Client: My target is a winged helix-turn-helix transcriptional regulator from Luteolibacter, possibly just one domain of it, and my binder is a nanobody.

Target sequence: MSGTKTRLRAGLKEQGKALAGARKPLALGHPVRWALIREVAFHGPLPVKELAQRLGVDRPALSSHLPQLLECGIVAVFPDPGGDARRRCIGLSESATCHQNGHGLEVDFGELVVRFGEKGE

Starting nanobody: DVQLVESGGGLVQPGGSLRLSCAASGRSFSFLDFGWFRQAPGKEREFVVAITSGGRTLDAVSLEGRFTISRDNAKNTVYLQINSLRPEDTAVYYCASSFVLDLDELLDLRGYDYWGQGTLVTVSS

What is the site like?

Consultant: Numbering runs sequentially along each chain, without an antibody scheme. The target offers basic residues K49 and R59, an arginine-rich loop at R86 to R88, acidic E71, and nonpolar V48, L66, P67, L70, V77 and I90. The nanobody meets them mainly through CDR3 and CDR1. All structures and binding effects here are computed, and none has been checked by experiment.

Client: What does S98→K/L103→R do in the nanobody's CDR3?

Consultant: It comes out behind the start in the prediction. S98 only grazes target R59 and S63, while L103 rests against R86 and shares a backbone hydrogen bond with it. The variant has no reliable pose. Both replacements put positive charge near arginines, so repulsion is plausible.

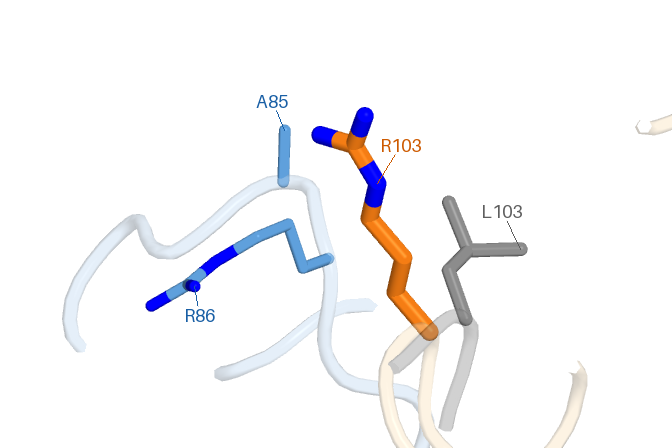
L103→R near target A85 and R86, overlaid on the earlier pose, with the old side chain gray, the new one orange and target residues blue. Only one of the repeated predictions is pictured each time, with dashes for its possible hydrogen bonds; the description keeps to bonds found in a majority of the models.

Client: And D113→T, further along CDR3?

Consultant: The prediction is essentially unchanged, so the start remains the current lead. Threonine gives up aspartate's salt bridge to target R59 and hydrogen bond to S63, but still touches P60 and bonds to its backbone. Binder S98 picks up S63, perhaps compensating, although the bridges from D102 to target R87 and E105 to K49 also disappear.

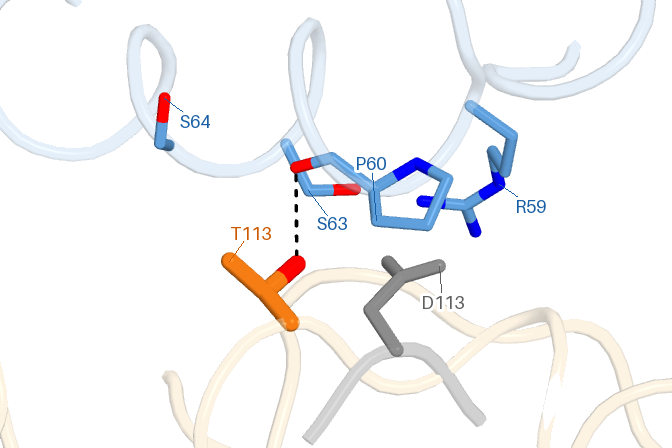
D113→T beside target R59, P60, S63 and S64.

Client: How does D33→K/E105→W fare?

Consultant: It is predicted to impair binding severely. D33 in CDR1 pairs with target R88, and E105 in CDR3 with K49 and R59. Reversing one charge and replacing the other with a bulky ring leaves no dependable pose. Lost charge complementarity is the likely cause, though the two effects cannot be separated.

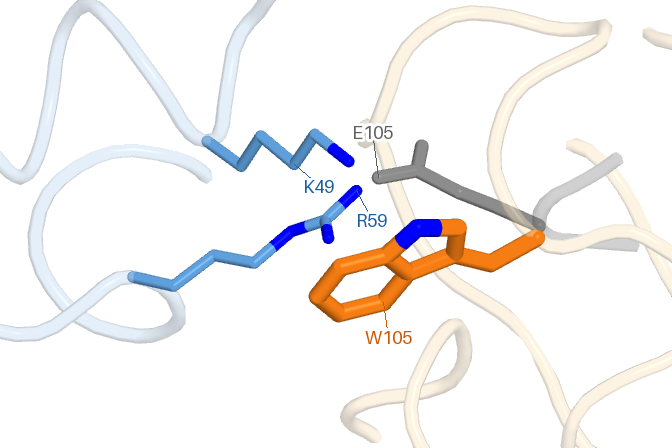
E105→W overlaid on the earlier pose, near target K49 and R59.

Client: What about D102→I in CDR3?

Consultant: That is a predicted loss. Aspartate lies against target R87, forms a salt bridge with it and hydrogen-bonds to the backbone of R88. Isoleucine's side chain can make neither polar interaction, which may be why the model cannot place this variant with confidence.

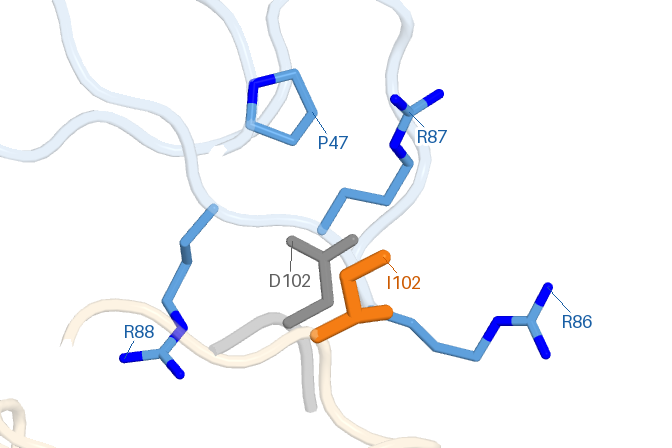
D102→I among target P47, R86, R87 and R88.

Client: And F99→N, in the same loop?

Consultant: This nanobody is predicted to bind more weakly. The phenyl ring covers target S63, L66 and P67, a largely nonpolar helical surface. Small, polar asparagine probably covers it poorly, and no convincing pose emerges.

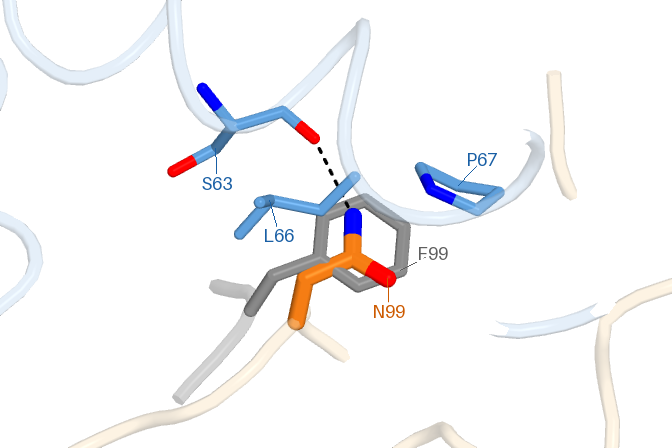
F99→N facing target S63, L66 and P67.

Client: What happens with D102→H?

Consultant: It is predicted to destabilize the complex, and the pose is uncertain. Histidine can form hydrogen bonds, but it is larger and lacks the negative charge. Taken with isoleucine, this suggests that a compact carboxylate suits target R87 and the R88 backbone.

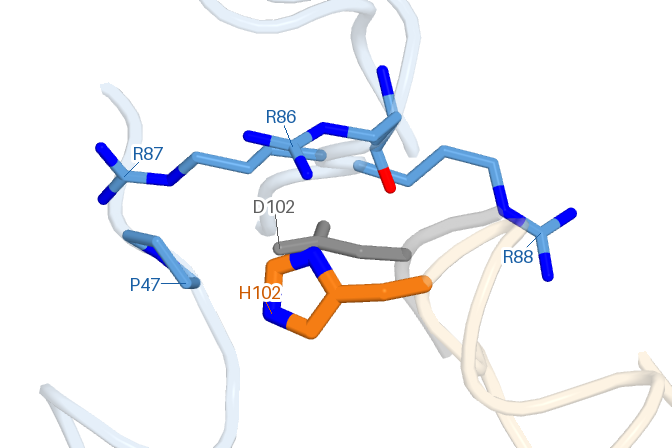
D102→H beside target P47 and R86 to R88.

Client: How about S53→R/S98→A?

Consultant: The pair comes out behind in the prediction. S53 in CDR2 only brushes target R88, as S98 does R59 and S63, yet the variant finds no trustworthy pose. Arginine might repel R88, or the serines might support their loops; this step cannot distinguish those explanations.

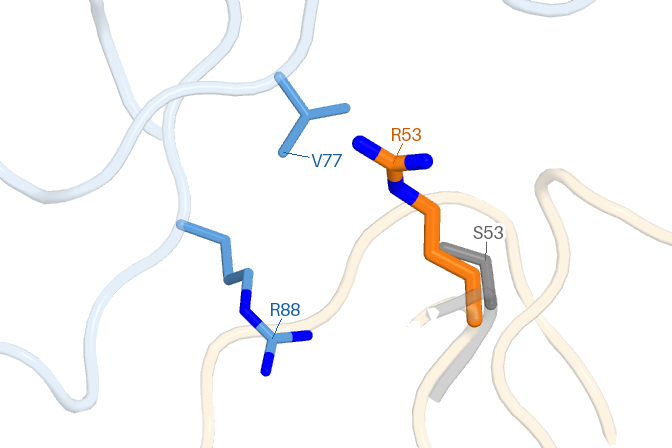
S53→R near target V77 and R88.

Client: What does F99→Y do?

Consultant: It is predicted to improve binding and becomes the current lead. Tyrosine keeps an aromatic ring against target L66 and P67, and its backbone now hydrogen-bonds to R59. Binder S53 gains a bond to R88, while F31 loses touch with E71. The added hydroxyl has no evident partner, so the benefit may come from a small shift in fit.

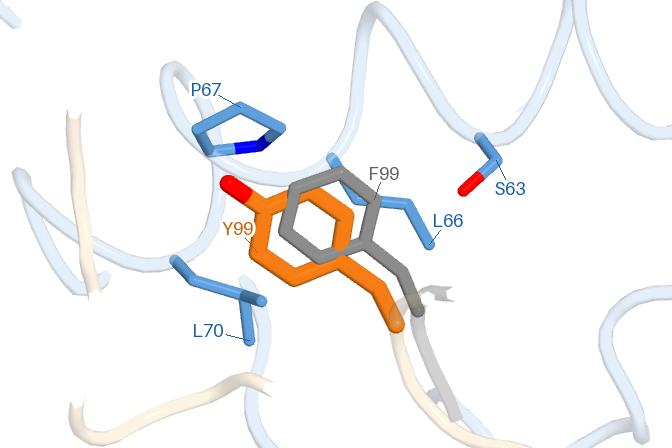
F99→Y against target S63, L66, P67 and L70.

Client: And F31→V/V100→P on that design?

Consultant: A large predicted loss results, with no credible pose. F31 in CDR1 leans on target L70. V100 in CDR3 nestles among V48, V77, R88 and I90, and its backbone bonds to R59. Proline constrains the backbone and removes its amide hydrogen, while valine shortens the reach at position 31. Either could be responsible.

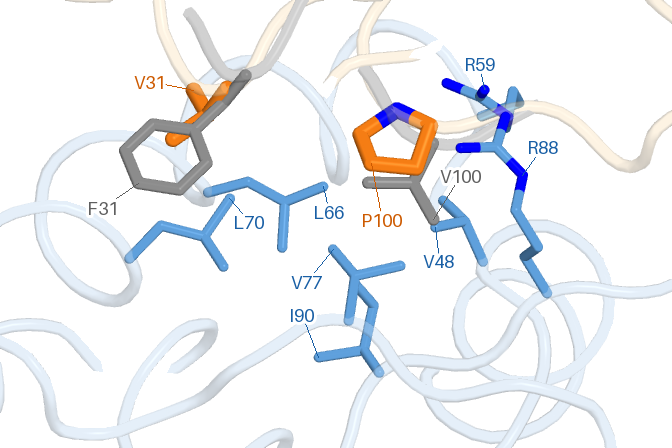
F31→V/V100→P with target V48, R59, L66, L70, V77, R88 and I90.

Client: What about L103→Y?

Consultant: It comes out level with the current lead in the prediction and is set aside. Tyrosine preserves leucine's contact and backbone bond with target R86 and also reaches R88. Aromatic rings sit well against arginine, but binder V100 loses R88, and R27 and S28 lose some contact with E71, possibly cancelling any benefit.

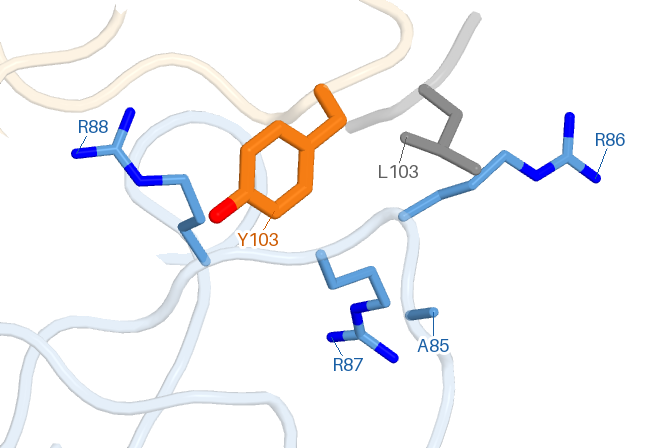
L103→Y along target A85 to R88.

Client: How does F31→N/L103→G compare?

Consultant: It is predicted to bind more weakly. Asparagine still touches target L70, and glycine keeps the backbone bond to R86, but there is no longer a side chain to lie against that arginine. Binder Y99 also loses its bond to R59, and V100 its contact with R88. Reduced nonpolar surface at either position could explain the result.

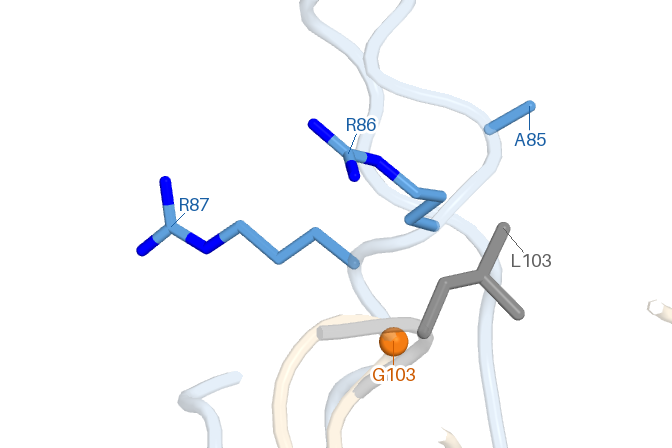
L103→G beside target A85, R86 and R87.

Client: And S30→R/L103→Y?

Consultant: This pair is predicted to stabilize the complex, making it the current lead. S30 in CDR1 has no lasting contact, whereas arginine forms a salt bridge with target E71. Binder F31 regains E71 as R27 and S28 lose interactions there, and Y103 again spans R86 and R88. Since L103→Y alone is neutral, R30 probably makes the difference, at least alongside tyrosine.

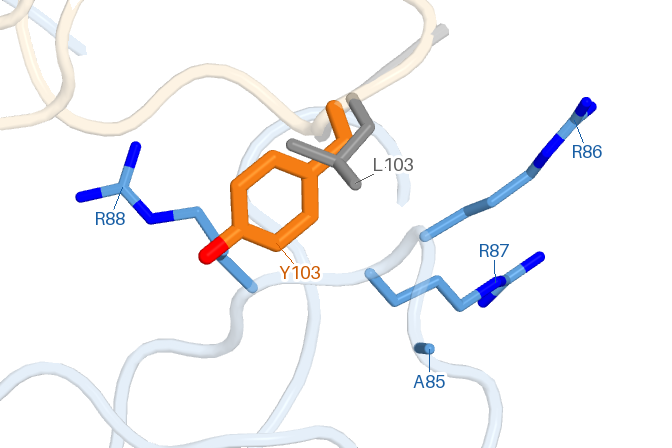
L103→Y next to target A85, R86, R87 and R88.

Client: What comes of Y99→M/Y103→F?

Consultant: It falls far behind in the prediction, with no well-defined pose. Flexible methionine replaces the ring on target L66 and P67, and phenylalanine removes the hydroxyl from the ring on R86 and R88. Losing aromatic character at 99 would fit the asparagine result, but neither replacement is tested alone.

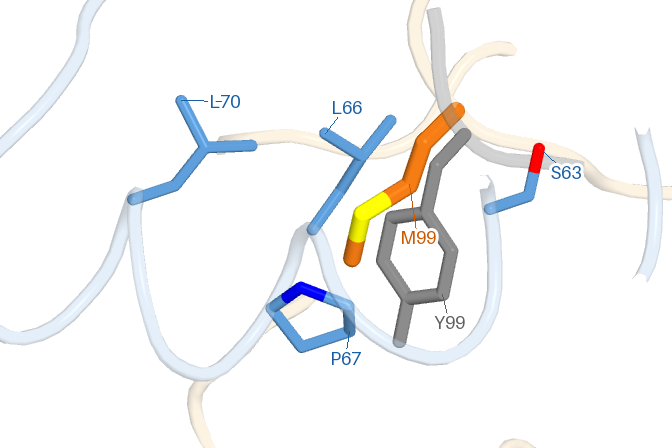
Y99→M facing target S63, L66, P67 and L70.

Client: How about S28→G/T52→S, in CDR1 and CDR2?

Consultant: That gives a predicted gain and becomes the current lead. Glycine gives up serine's packing against target P67 and E71 but bonds to E71 through its backbone. S52 only skims R88, where threonine sat snugly. Binder R27 now lies against P67 and Q68 and takes over the E71 salt bridge from R30, while V100 loses its bond to R59. Glycine may let CDR1 settle differently, though either replacement could contribute.

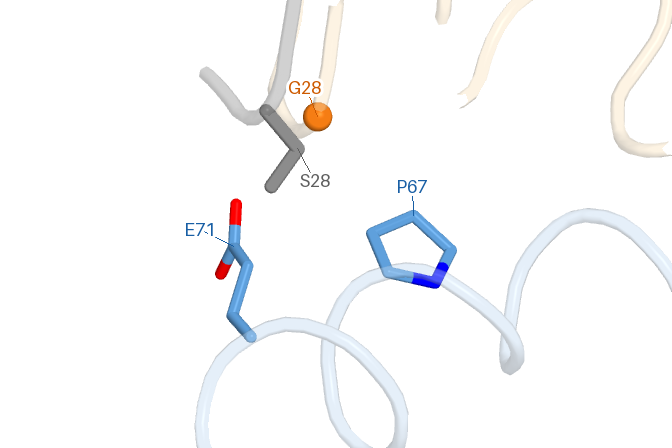
S28→G beside target P67 and E71.

Client: What does F31→L/V100→P do?

Consultant: It is predicted to destabilize the complex greatly, leaving the pose unresolved. F31 contacts target L70 and E71, and V100 fits against V48, V77 and I90. Both variants with proline at 100 fare very badly, which casts suspicion on it, but both also lose the ring at 31.

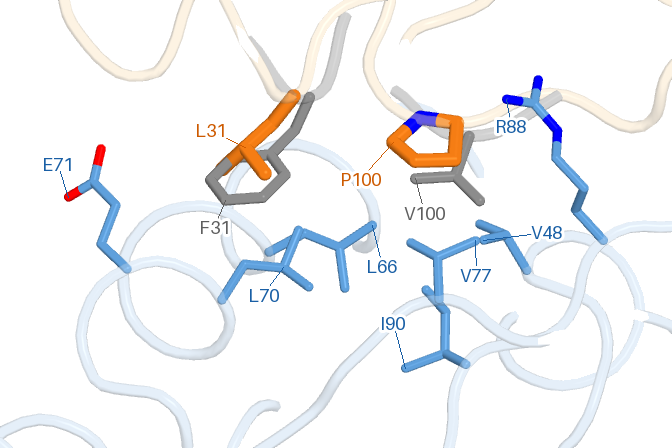
F31→L/V100→P with target V48, L66, L70, E71, V77, R88 and I90.

Client: And L107→Q in CDR3?

Consultant: Predicted binding hardly moves, so the current lead stays. Neither leucine nor glutamine makes a sustained contact with the target, which probably explains the tolerance.

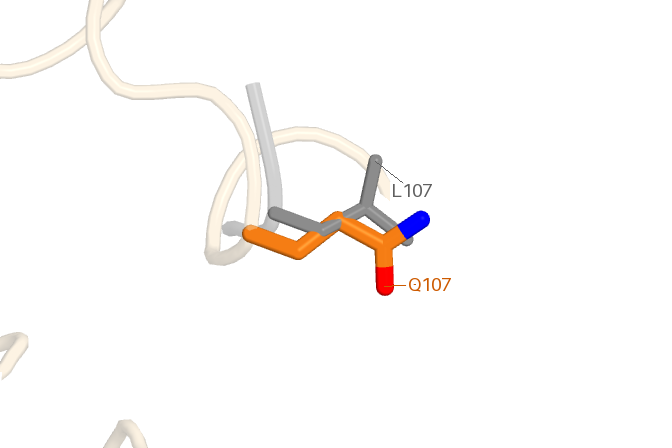
L107→Q, with no target residue close enough to draw.

Client: Which design is best overall?

Consultant: The one carrying S28→G/S30→R/T52→S/F99→Y/L103→Y. It comes out far ahead of the start in the prediction, although confidence in its modeled interface is only moderate.

Final nanobody: DVQLVESGGGLVQPGGSLRLSCAASGRGFRFLDFGWFRQAPGKEREFVVAISSGGRTLDAVSLEGRFTISRDNAKNTVYLQINSLRPEDTAVYYCASSYVLDYDELLDLRGYDYWGQGTLVTVSS

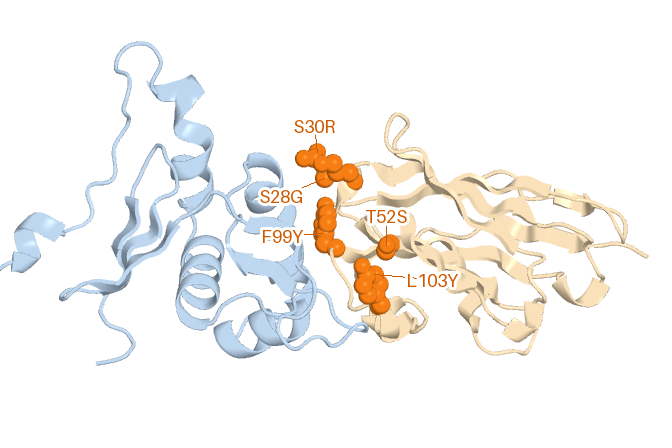
The whole final complex, with the target pale blue, the binder pale orange and side chains that differ from the start as orange spheres.

Client: So what does this target want from a binder?

Consultant: The predictions favor a nonpolar center with matched charges around it. At the center, they favor an aromatic at binder position 99, preferably tyrosine, over target L66 and P67. They also support retaining V100 against V48, V77 and I90, and F31 against L70, though those two are only changed in pairs.

Along the target's arginine loop, CDR3 makes backbone hydrogen bonds, with aspartate favored at 102 and leucine or tyrosine at 103. Binder D33 and E105 supply acids for target R88 and K49. Opposite acidic E71, the favored designs offer a CDR1 arginine, at 27 or 30, and the best has glycine at 28. Position 113 tolerates threonine, and 107 glutamine.

The predictions argue against losing the ring at 99 or the aspartate at 102. On the less direct evidence of paired replacements, they also discourage proline at 100 and new positive charges facing the target's arginines.